Design review of an antibody Fv against an acyl carrier protein

A methionine flanked by two aspartates is the landmark of this site on the acyl carrier protein from Xanthocytophaga, a hydrophobic side chain in charged surroundings. The binder is an antibody Fv of 231 residues. All structures and binding changes described here are computational predictions, not observations.

Target sequence: MSQILQQLREILKEHFLIQSSVVQPSKTFESDLGMSSLEFTELVVYLEDTYNIQLSDMDLSRVRNVRDLIWCVEQTVK

Starting design: VH: QVQLQQSGAEVMKPGASVKISCKGTGYIFTFFVMEWVKQRPGHGLERIGEIGPRKDDTNYNEKFRGKATFTADKSSKTAYMQLSSLTSEDSAVYYCARLLTLRPILDYWGQGTSVTVSS VL: DVLMTQTPLSLPVSLGDQASISCRSSQSLLDSDGNTYLEWYLQKPGQSPKLLIYKVSNRFSGVPDRFSGSGSGTDFTLKISRVEAEDLGVYYCFQSGYDPPTFGGGTKLEIK

Backbone model:
């Protein structure tokens, strides 16, 4: 959803120096956003803290793009 | 230095159970999924399944449902696989391997644990 | 499940020869993100498998440039330009784009 996308953009801008305009649902974290696996795991921790949730490791292992991560957050937030 | 250290070889009787350990050091253990792989002579590599040590969530290859059970201990940085009701078909080398996120590759492998089931 | 078929099963070579190993998937490995998640692993005698190539053609850290990967869709190739003794073992292709991830059956590279 757009609220989660906006939060993700804020975290990526503030902590990873990635411009919000580049962060689009179809963009991959590795190829398009240039993130390492370690940086991605740090991003997950920020999101979990923000929403006070724990994301599934099985779901996270299949995440490649921004849309995938938003879906994981949406399924966990209830 | 990422290392996956597995427990030693096991010689077991049919019908018994065995528990294989895999200790991960040199990285943040809870950040990565651990895969388990079986290798029998002439059968290549077979994926058994995986465990996420952060929440202990698991995904098993259907072929191994009921045969293999995964657990993990965050404090000791150790993943476990238990094989139950052993038969000669379970005689193999078993590997743990770390699954990298975003690029789902098995980048580091344990040295392997040989299980021999003999009567 | 995606079936991964490797040919040949066994590939006898002389040191210094070029070697070529084929892997075919039962469906296209081209992902919707434009990447192709196809890997190659080498298992040397008495050792655990080690990653050689990821995403079709990218060499993993420390892998010599005599190893190269190519292909697209359902057809992939690993080439070794000049086989050395340390290259002997069993080569596996691996797809990680579809769940569950699956290995090919292996190709044994051996000295004739």
């Amino acid at each position: 959803m757009s609220q989660i996308l906006q939060q993700l953009r804020e975290i990526l801008k503030e902590h990873f120096l990635i411009q919000s305009s580049v962060v689009q649902p179809s963009k991959t974290f590795e190829s398009d956003l240039g993130m390492s696996s370690l940086e991605f795991t740090e991003l997950v921790v920020y999101l979990e803290d923000t929403y006070n949730i724990q994301l599934s490791d099985m779901d996270l292992s299949r995440v490649r793009n921004v849309r995938d991560l938003i879906w994981c957050v949406e399924q966990t937030v209830k | 230095q990422v290392q996956l250290q597995q427990s030693g070889a096991e010689v077991m009787k049919p019908g018994a159970s065995v528990k294989i350990s895999c200790k991960g050091t040199g990285y943040i253990f809870t950040f990565f999924v651990m895969e388990w792989v079986k290798q029998r002579p002439g059968h290549g590599l077979e994926r058994i399944g995986e465990i996420g040590p952060r929440k202990d969530d698991t995904n098993y290859n259907e072929k191994f449902r009921g045969k293999a059970t995964f657990t993990a201990d965050k404090s000791s940085k150790t993943a476990y696989m238990q094989l139950s009701s052993l038969t000669s078909e379970d005689s193999a080398v078993y590997y743990c391997a770390r699954l990298l996120t975003l690029r789902p590759i098995l980048d580091y492998w344990g040295q392997g644990t040989s299980v021999t089931v003999s009567s | 499940d995606v079936l991964m078929t490797q040919t040949p099963l066994s590939l006898p070579v002389s040191l210094g020869d070029q070697a070529s190993i084929s892997c075919r998937s039962s469906q296209s490995l081209l992902d919707s993100d434009g990447n192709t998640y196809l890997e190659w692993y080498l298992q040397k005698p008495g050792q655990s498998p080690k990653l050689l190539i990821y995403k079709v053609s990218n060499r993993f850290s420390g892998v010599p440039d005599r190893f190269s990967g190519s292909g697209s869709g359902t057809d992939f190739t690993l080439k070794i330009s000049r086989v050395e003794a340390e290259d002997l073992g069993v080569y596996y292709c691996f797809q990680s784009g579809y769940d569950p991830p699956t290995f090919g059956g292996g190709t044994k590279l051996e000295i004739k």

Numbering is sequential along each chain and follows no antibody scheme. In the starting design, which is the first reference, heavy-chain CDR-H2 faces the target from Glu48 to Met58. CDR-H1 meets target Leu38, Thr41, Asp57 and Met58, while CDR-H3 reaches target Phe29, Glu30, Ser37, Phe40 and Arg64. The light chain lies near target Thr28, Glu30 and Arg64.

The heavy-chain Lys55Tyr mutant is set against the reference, and its predicted binding is far superior. The lysine lies against target Gln54 and hydrogen bonds to its backbone. The tyrosine gives up that bond but still touches Gln54, and it both rests on and hydrogen bonds to target Glu48. A rigid ring with a polar tip apparently suits this spot better than a flexible charge, although heavy-chain Arg54 loses some contact with target Asp57. This mutant becomes the reference.

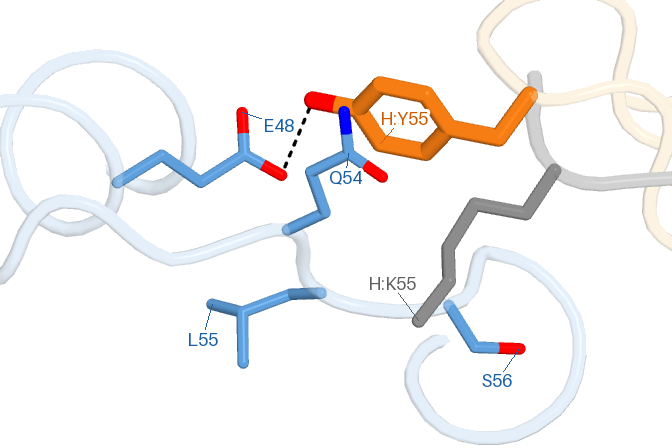
Heavy-chain Lys55Tyr beside target Glu48 and Gln54, with the old side chain gray, the new one orange and target residues blue. Each close-up shows one of several predicted models, with close polar atoms joined by dashes; the text goes by what most predictions agree on, which may be fewer bonds.

The light-chain Ser96Asn mutant parallels the reference in predicted binding. The serine in CDR-L3 only grazes target Arg64, and the asparagine merely brushes target Arg62 as well. Light-chain Asp99 loses its salt bridge to target Arg62, and light-chain Asp33 its contact with target Thr28, at no evident cost. The substitution is not kept.

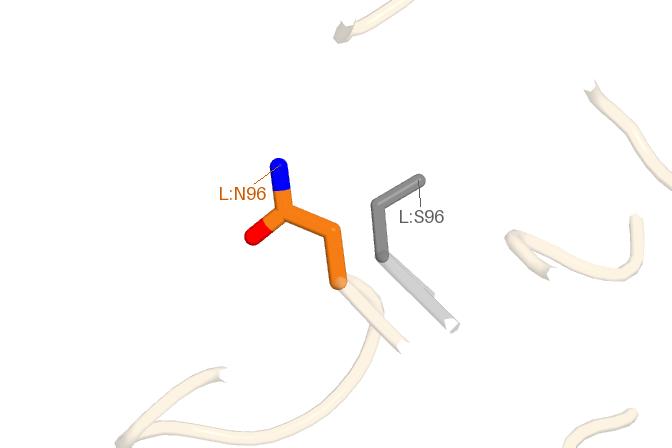
Light-chain Ser96Asn, with no target residue close enough to be drawn.

With heavy-chain Phe31His/Asp57Lys/Pro104Trp and light-chain Asp99Tyr, the binder is predicted to grip the target far worse. No reliable pose emerges, so only the old contacts can be read. Heavy-chain Asp57 hydrogen bonds to target Ser56 and the backbone of target Asp57 and Met58, a network that lysine is unlikely to reproduce despite the acidic surroundings. The other substitutions alter residues touching target Leu38, Thr41, Arg62 and Arg64, so the blame cannot be assigned. The reference stands.

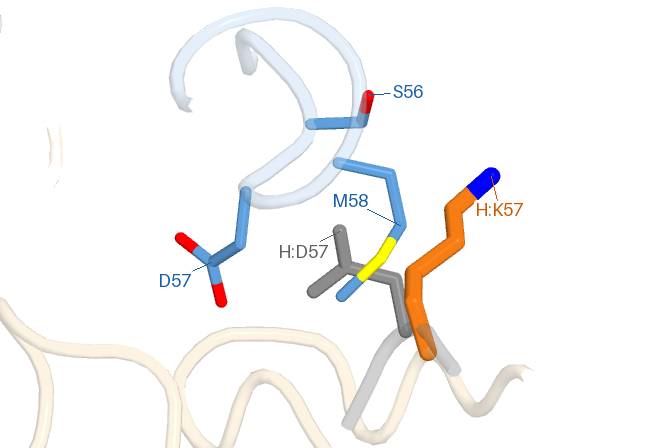
Heavy-chain Asp57Lys beside target Ser56, Asp57 and Met58.

With heavy-chain Arg103Lys, the modelled complex seems about as tightly bound as the reference. Both side chains form a salt bridge from CDR-H3 to target Glu30, which suggests that either positive group serves. The contact between light-chain Asp99 and target Arg62 again disappears without a clear penalty. Arginine stays.

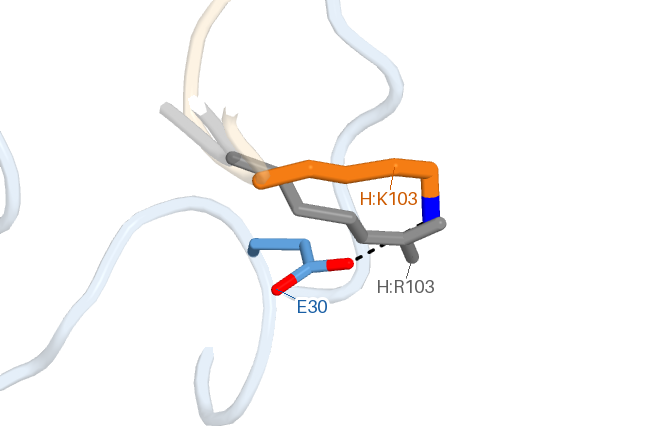
Heavy-chain Arg103Lys beside target Glu30.

In comparison to the reference, the binder carrying light-chain Asp33Asn shows a gain in predicted affinity. This CDR-L1 residue keeps its contact with target Thr28 and adds a hydrogen bond to target Asn65. An amide is about the size of a carboxylate but can donate hydrogen bonds as well as accept them, which plausibly explains the gain. This mutant becomes the reference.

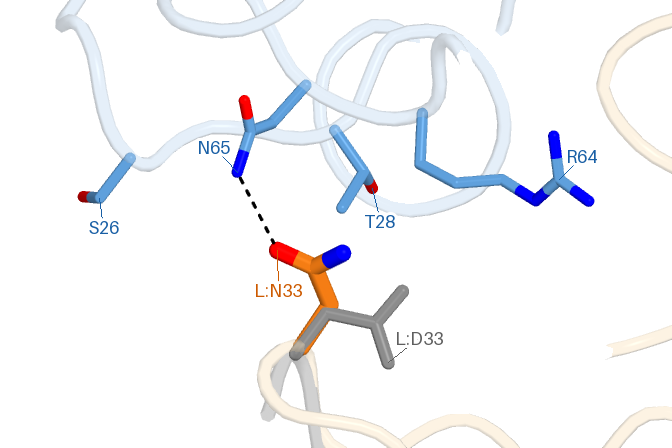
Light-chain Asp33Asn among target Ser26, Thr28, Arg64 and Asn65.

The mutant combining heavy-chain Arg54Pro/Leu100Phe/Thr101Tyr with light-chain Asn33Gly is set against the reference, and its computed binding is far inferior. It cannot be placed on the target with confidence. In the reference, heavy-chain Arg54 forms salt bridges with target Glu48 and Asp57, the two CDR-H3 residues meet target Ser37, and light-chain Asn33 bonds to target Asn65. Proline and glycine cannot supply those polar side-chain contacts, though no single cause is isolated. None of these substitutions is kept.

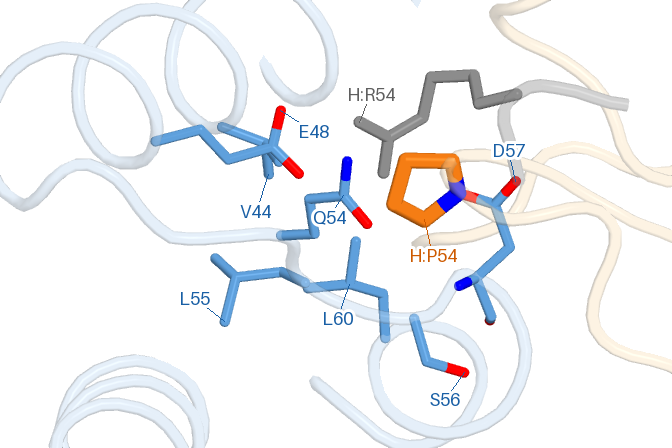
Heavy-chain Arg54Pro, laid onto the earlier design's pose, near target Glu48, Leu55 and Asp57.

The light-chain Tyr37Phe mutant roughly matches the reference in predicted binding. Both rings lie against target Arg64, so the hydroxyl appears to add little in this setting. Tyrosine remains in the reference.

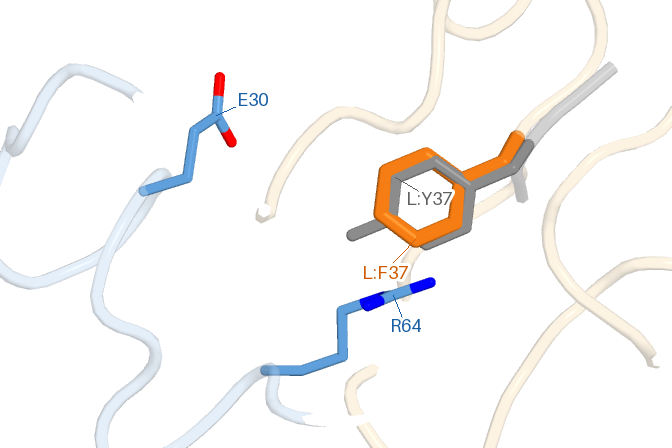
Light-chain Tyr37Phe beside target Glu30 and Arg64.

With heavy-chain Phe31Trp, the binder is expected to grip the target about the same. Phenylalanine covers target Leu38 and Thr41 on a helix face, and the larger indole extends to target Glu42. The extra reach brings no evident benefit, and the reference is unchanged.

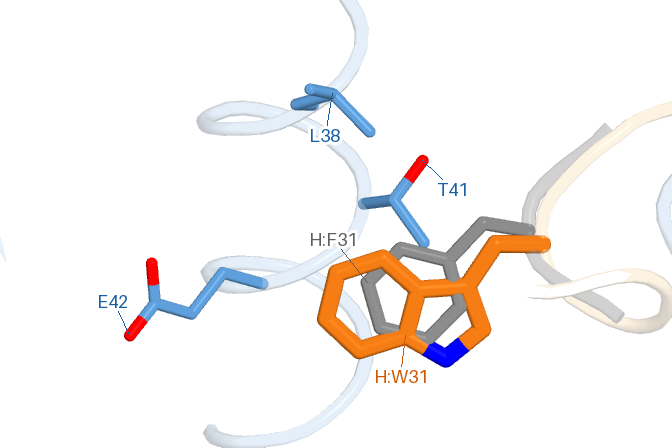
Heavy-chain Phe31Trp against target Leu38, Thr41 and Glu42.

With heavy-chain Phe31Trp/Leu99Tyr/Thr101Asn and light-chain Tyr37Glu, the modelled complex seems more tightly bound. Heavy-chain Leu99 has no steady target contact, whereas the tyrosine rests on target Ser61 and hydrogen bonds to its backbone. Heavy-chain Asn101 keeps the backbone hydrogen bond to target Ser37 and adds contact with target Phe40. Light-chain Glu37 replaces ring packing on target Arg64 with a salt bridge, while light-chain Lys55 loses its hydrogen bond to target Ser31.

The tryptophan again reaches target Glu42. Since it is neutral alone, the gain probably involves the other substitutions, but their shares cannot be separated. All four are carried forward in the new reference.

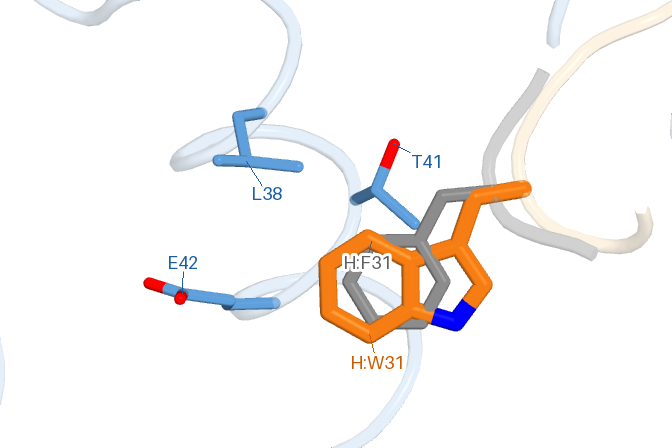
Heavy-chain Phe31Trp in the combined mutant, with target Leu38, Thr41 and Glu42.

Compared with the reference, the binder carrying heavy-chain Leu102His shows a large loss of predicted affinity. The leucine nestles against target Phe29, Glu30 and Phe40. Histidine loses Phe29 and touches target Ser37 instead. Heavy-chain Tyr99 also loses its bond to target Ser61, and heavy-chain Asn101 its contact with target Phe40. A polar ring probably fits this aromatic patch poorly and unsettles the surrounding loop. Leucine stays.

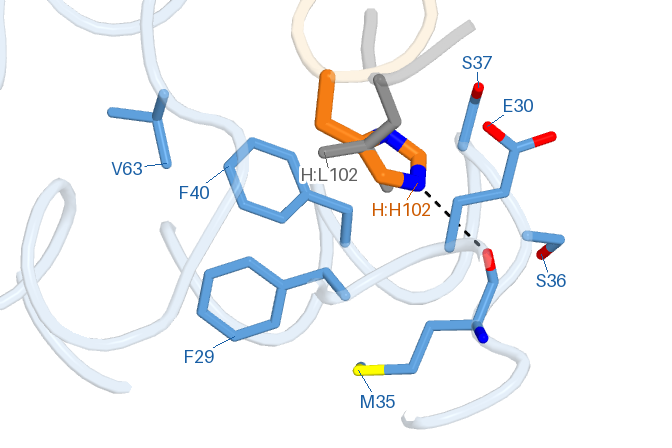
Heavy-chain Leu102His among target Phe29, Glu30, Ser37 and Phe40.

Set against the reference, the mutant with heavy-chain Trp31Phe/Val33Ser/Leu100Gln and light-chain Glu37Tyr is inferior in predicted binding. The serine scarcely reaches target Asp57 and Met58, which the valine lies against, and the salt bridge to target Arg64 reverts to ring packing. The phenylalanine falls short of target Glu42. New hydrogen bonds, including one from the glutamine to target Ser37, evidently do not compensate. The valine packing and the salt bridge are plausible sources of the loss, though neither is isolated. The reference stands.

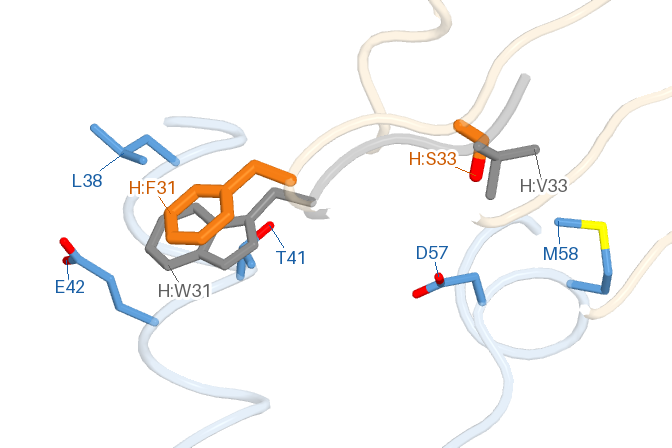
Heavy-chain Trp31Phe/Val33Ser with target Leu38, Thr41, Glu42, Asp57 and Met58.

The light-chain Asn33Arg mutant underperforms the reference in computed binding. Arginine gives up the contacts with target Thr28 and Asn65 for a salt bridge to target Asp68 and a hydrogen bond to the backbone of target Arg62. It also brings its positive charge against target Arg64. That repulsion and the lost amide contacts may outweigh the new bonds, and asparagine is retained.

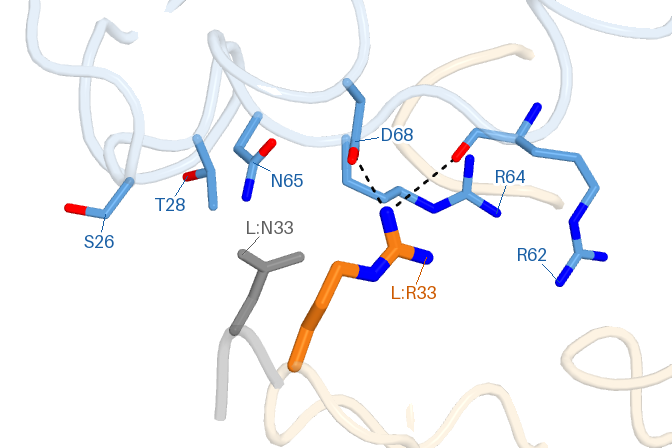
Light-chain Asn33Arg among target Thr28, Arg62, Arg64, Asn65 and Asp68.

With light-chain Tyr98Asp, the binder is predicted to hold the target about as well as before. The tyrosine only skims target Arg62, and the aspartate makes no lasting contact. An acid near an arginine does not necessarily pair with it. The substitution is not kept.

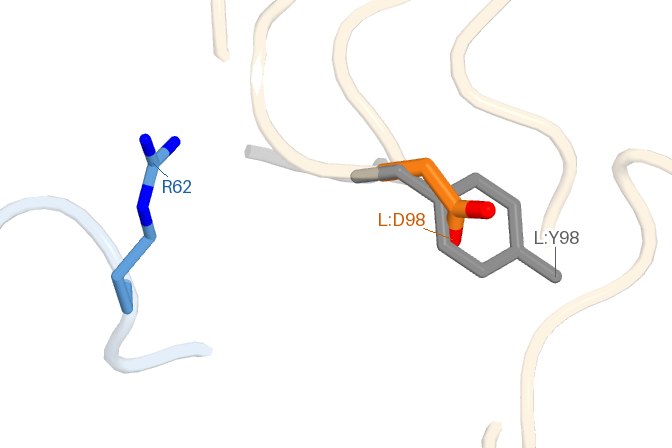
Light-chain Tyr98Asp near target Arg62.

With heavy-chain Arg103Lys, now made on the current reference, the modelled complex seems just as tightly bound. Lysine loses the arginine's packing against target Glu30 but keeps the salt bridge, again suggesting that either positive side chain is sufficient. The reference keeps arginine.

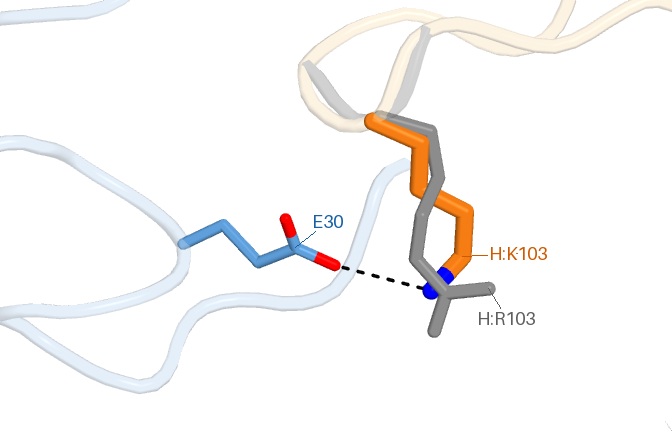
Heavy-chain Arg103Lys next to target Glu30.

In comparison to the reference, the binder carrying heavy-chain Arg54Pro alone shows a large loss of expected affinity. The arginine bridges target Glu48 and Asp57 and hydrogen bonds to the backbone of target Leu55, whereas the mutant has no dependable pose. Proline removes the charge and may also distort CDR-H2, and the two effects cannot be told apart. This substitution could by itself account for the result of the earlier combination containing it. Arginine stays.

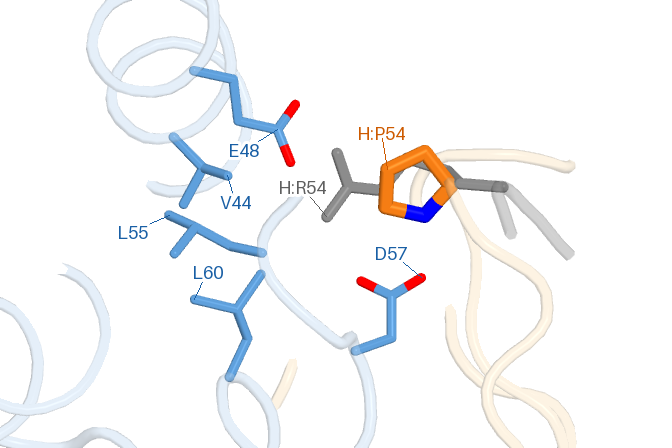
Heavy-chain Arg54Pro, laid onto the earlier design's pose, with target Val44, Glu48, Leu55, Asp57 and Leu60.

The mutant with heavy-chain Glu50Trp/Tyr55Leu/Thr58Leu and light-chain Glu37Tyr is set against the reference, and its predicted binding is far inferior. Heavy-chain Leu55 still touches target Gln54 but loses both tyrosine contacts with target Glu48, and the salt bridge to target Arg64 is gone. The tryptophan adds target Asp57 to the glutamate's contact with target Met58, but may crowd its neighbors: heavy-chain Val33 loses target Met58, and heavy-chain Asp57 loses target Ser56. Heavy-chain position 58 hardly meets the target in either form. Several losses probably add up, and nothing is carried forward.

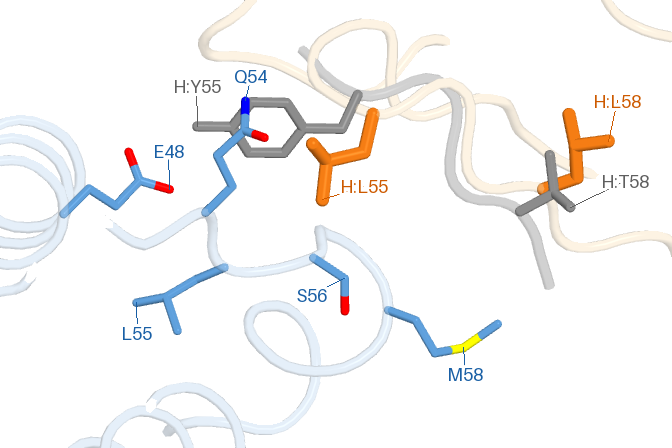
Heavy-chain Tyr55Leu/Thr58Leu with target Glu48, Gln54, Ser56 and Met58.

The heavy-chain Val33Lys mutant underperforms the reference in predicted binding by a wide margin. Valine sits against target Asp57 and Met58, and with lysine no trustworthy pose is found. Despite the acids nearby, there is probably too little room for a long, charged side chain. Valine is retained.

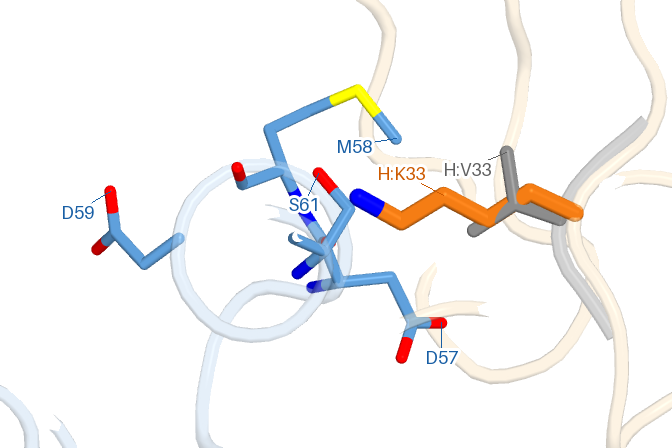
Heavy-chain Val33Lys, laid onto the earlier design's pose, near target Asp57, Met58, Asp59 and Ser61.

The best design overall carries heavy-chain Phe31Trp/Lys55Tyr/Leu99Tyr/Thr101Asn and light-chain Asp33Asn/Tyr37Glu. Its predicted binding is far better than that of the starting design, and its interface is modelled with confidence.

Final design: VH: QVQLQQSGAEVMKPGASVKISCKGTGYIFTWFVMEWVKQRPGHGLERIGEIGPRYDDTNYNEKFRGKATFTADKSSKTAYMQLSSLTSEDSAVYYCARYLNLRPILDYWGQGTSVTVSS VL: DVLMTQTPLSLPVSLGDQASISCRSSQSLLDSNGNTELEWYLQKPGQSPKLLIYKVSNRFSGVPDRFSGSGSGTDFTLKISRVEAEDLGVYYCFQSGYDPPTFGGGTKLEIK

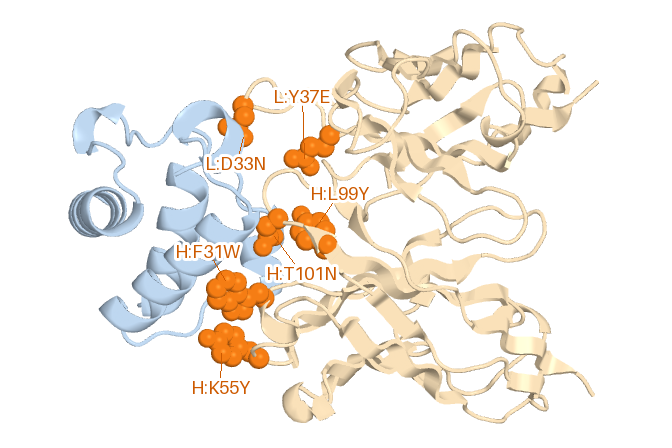
The whole final complex, with the target pale blue, the binder pale orange and the side chains that differ from the start as orange spheres.

The predictions favor an interface carried mainly by the heavy chain. Around target Glu48 and Asp57, they favor heavy-chain Arg54 to span both acids and heavy-chain Tyr55 to pack and hydrogen bond beside it. Two spots appear to want aliphatic side chains: heavy-chain Val33 against target Met58, and heavy-chain Leu102 against target Phe29 and Phe40. At light-chain position 33, a neutral amide facing target Asn65 does better than either aspartate or arginine. Heavy-chain Tyr99 and Asn101 and light-chain Glu37, which meet target Ser61, Phe40 and Arg64 respectively, are supported only as a group. The hydrogen bonds of heavy-chain Asp57 look worth preserving, though that evidence also comes from combined mutants.

The predictions tolerate phenylalanine or tryptophan at heavy-chain position 31 and arginine or lysine at heavy-chain position 103, and they are indifferent to the substitutions tried at light-chain positions 96 and 98. They argue against proline at heavy-chain position 54, lysine at heavy-chain position 33, histidine at heavy-chain position 102, and a positive charge pressed against target Arg64.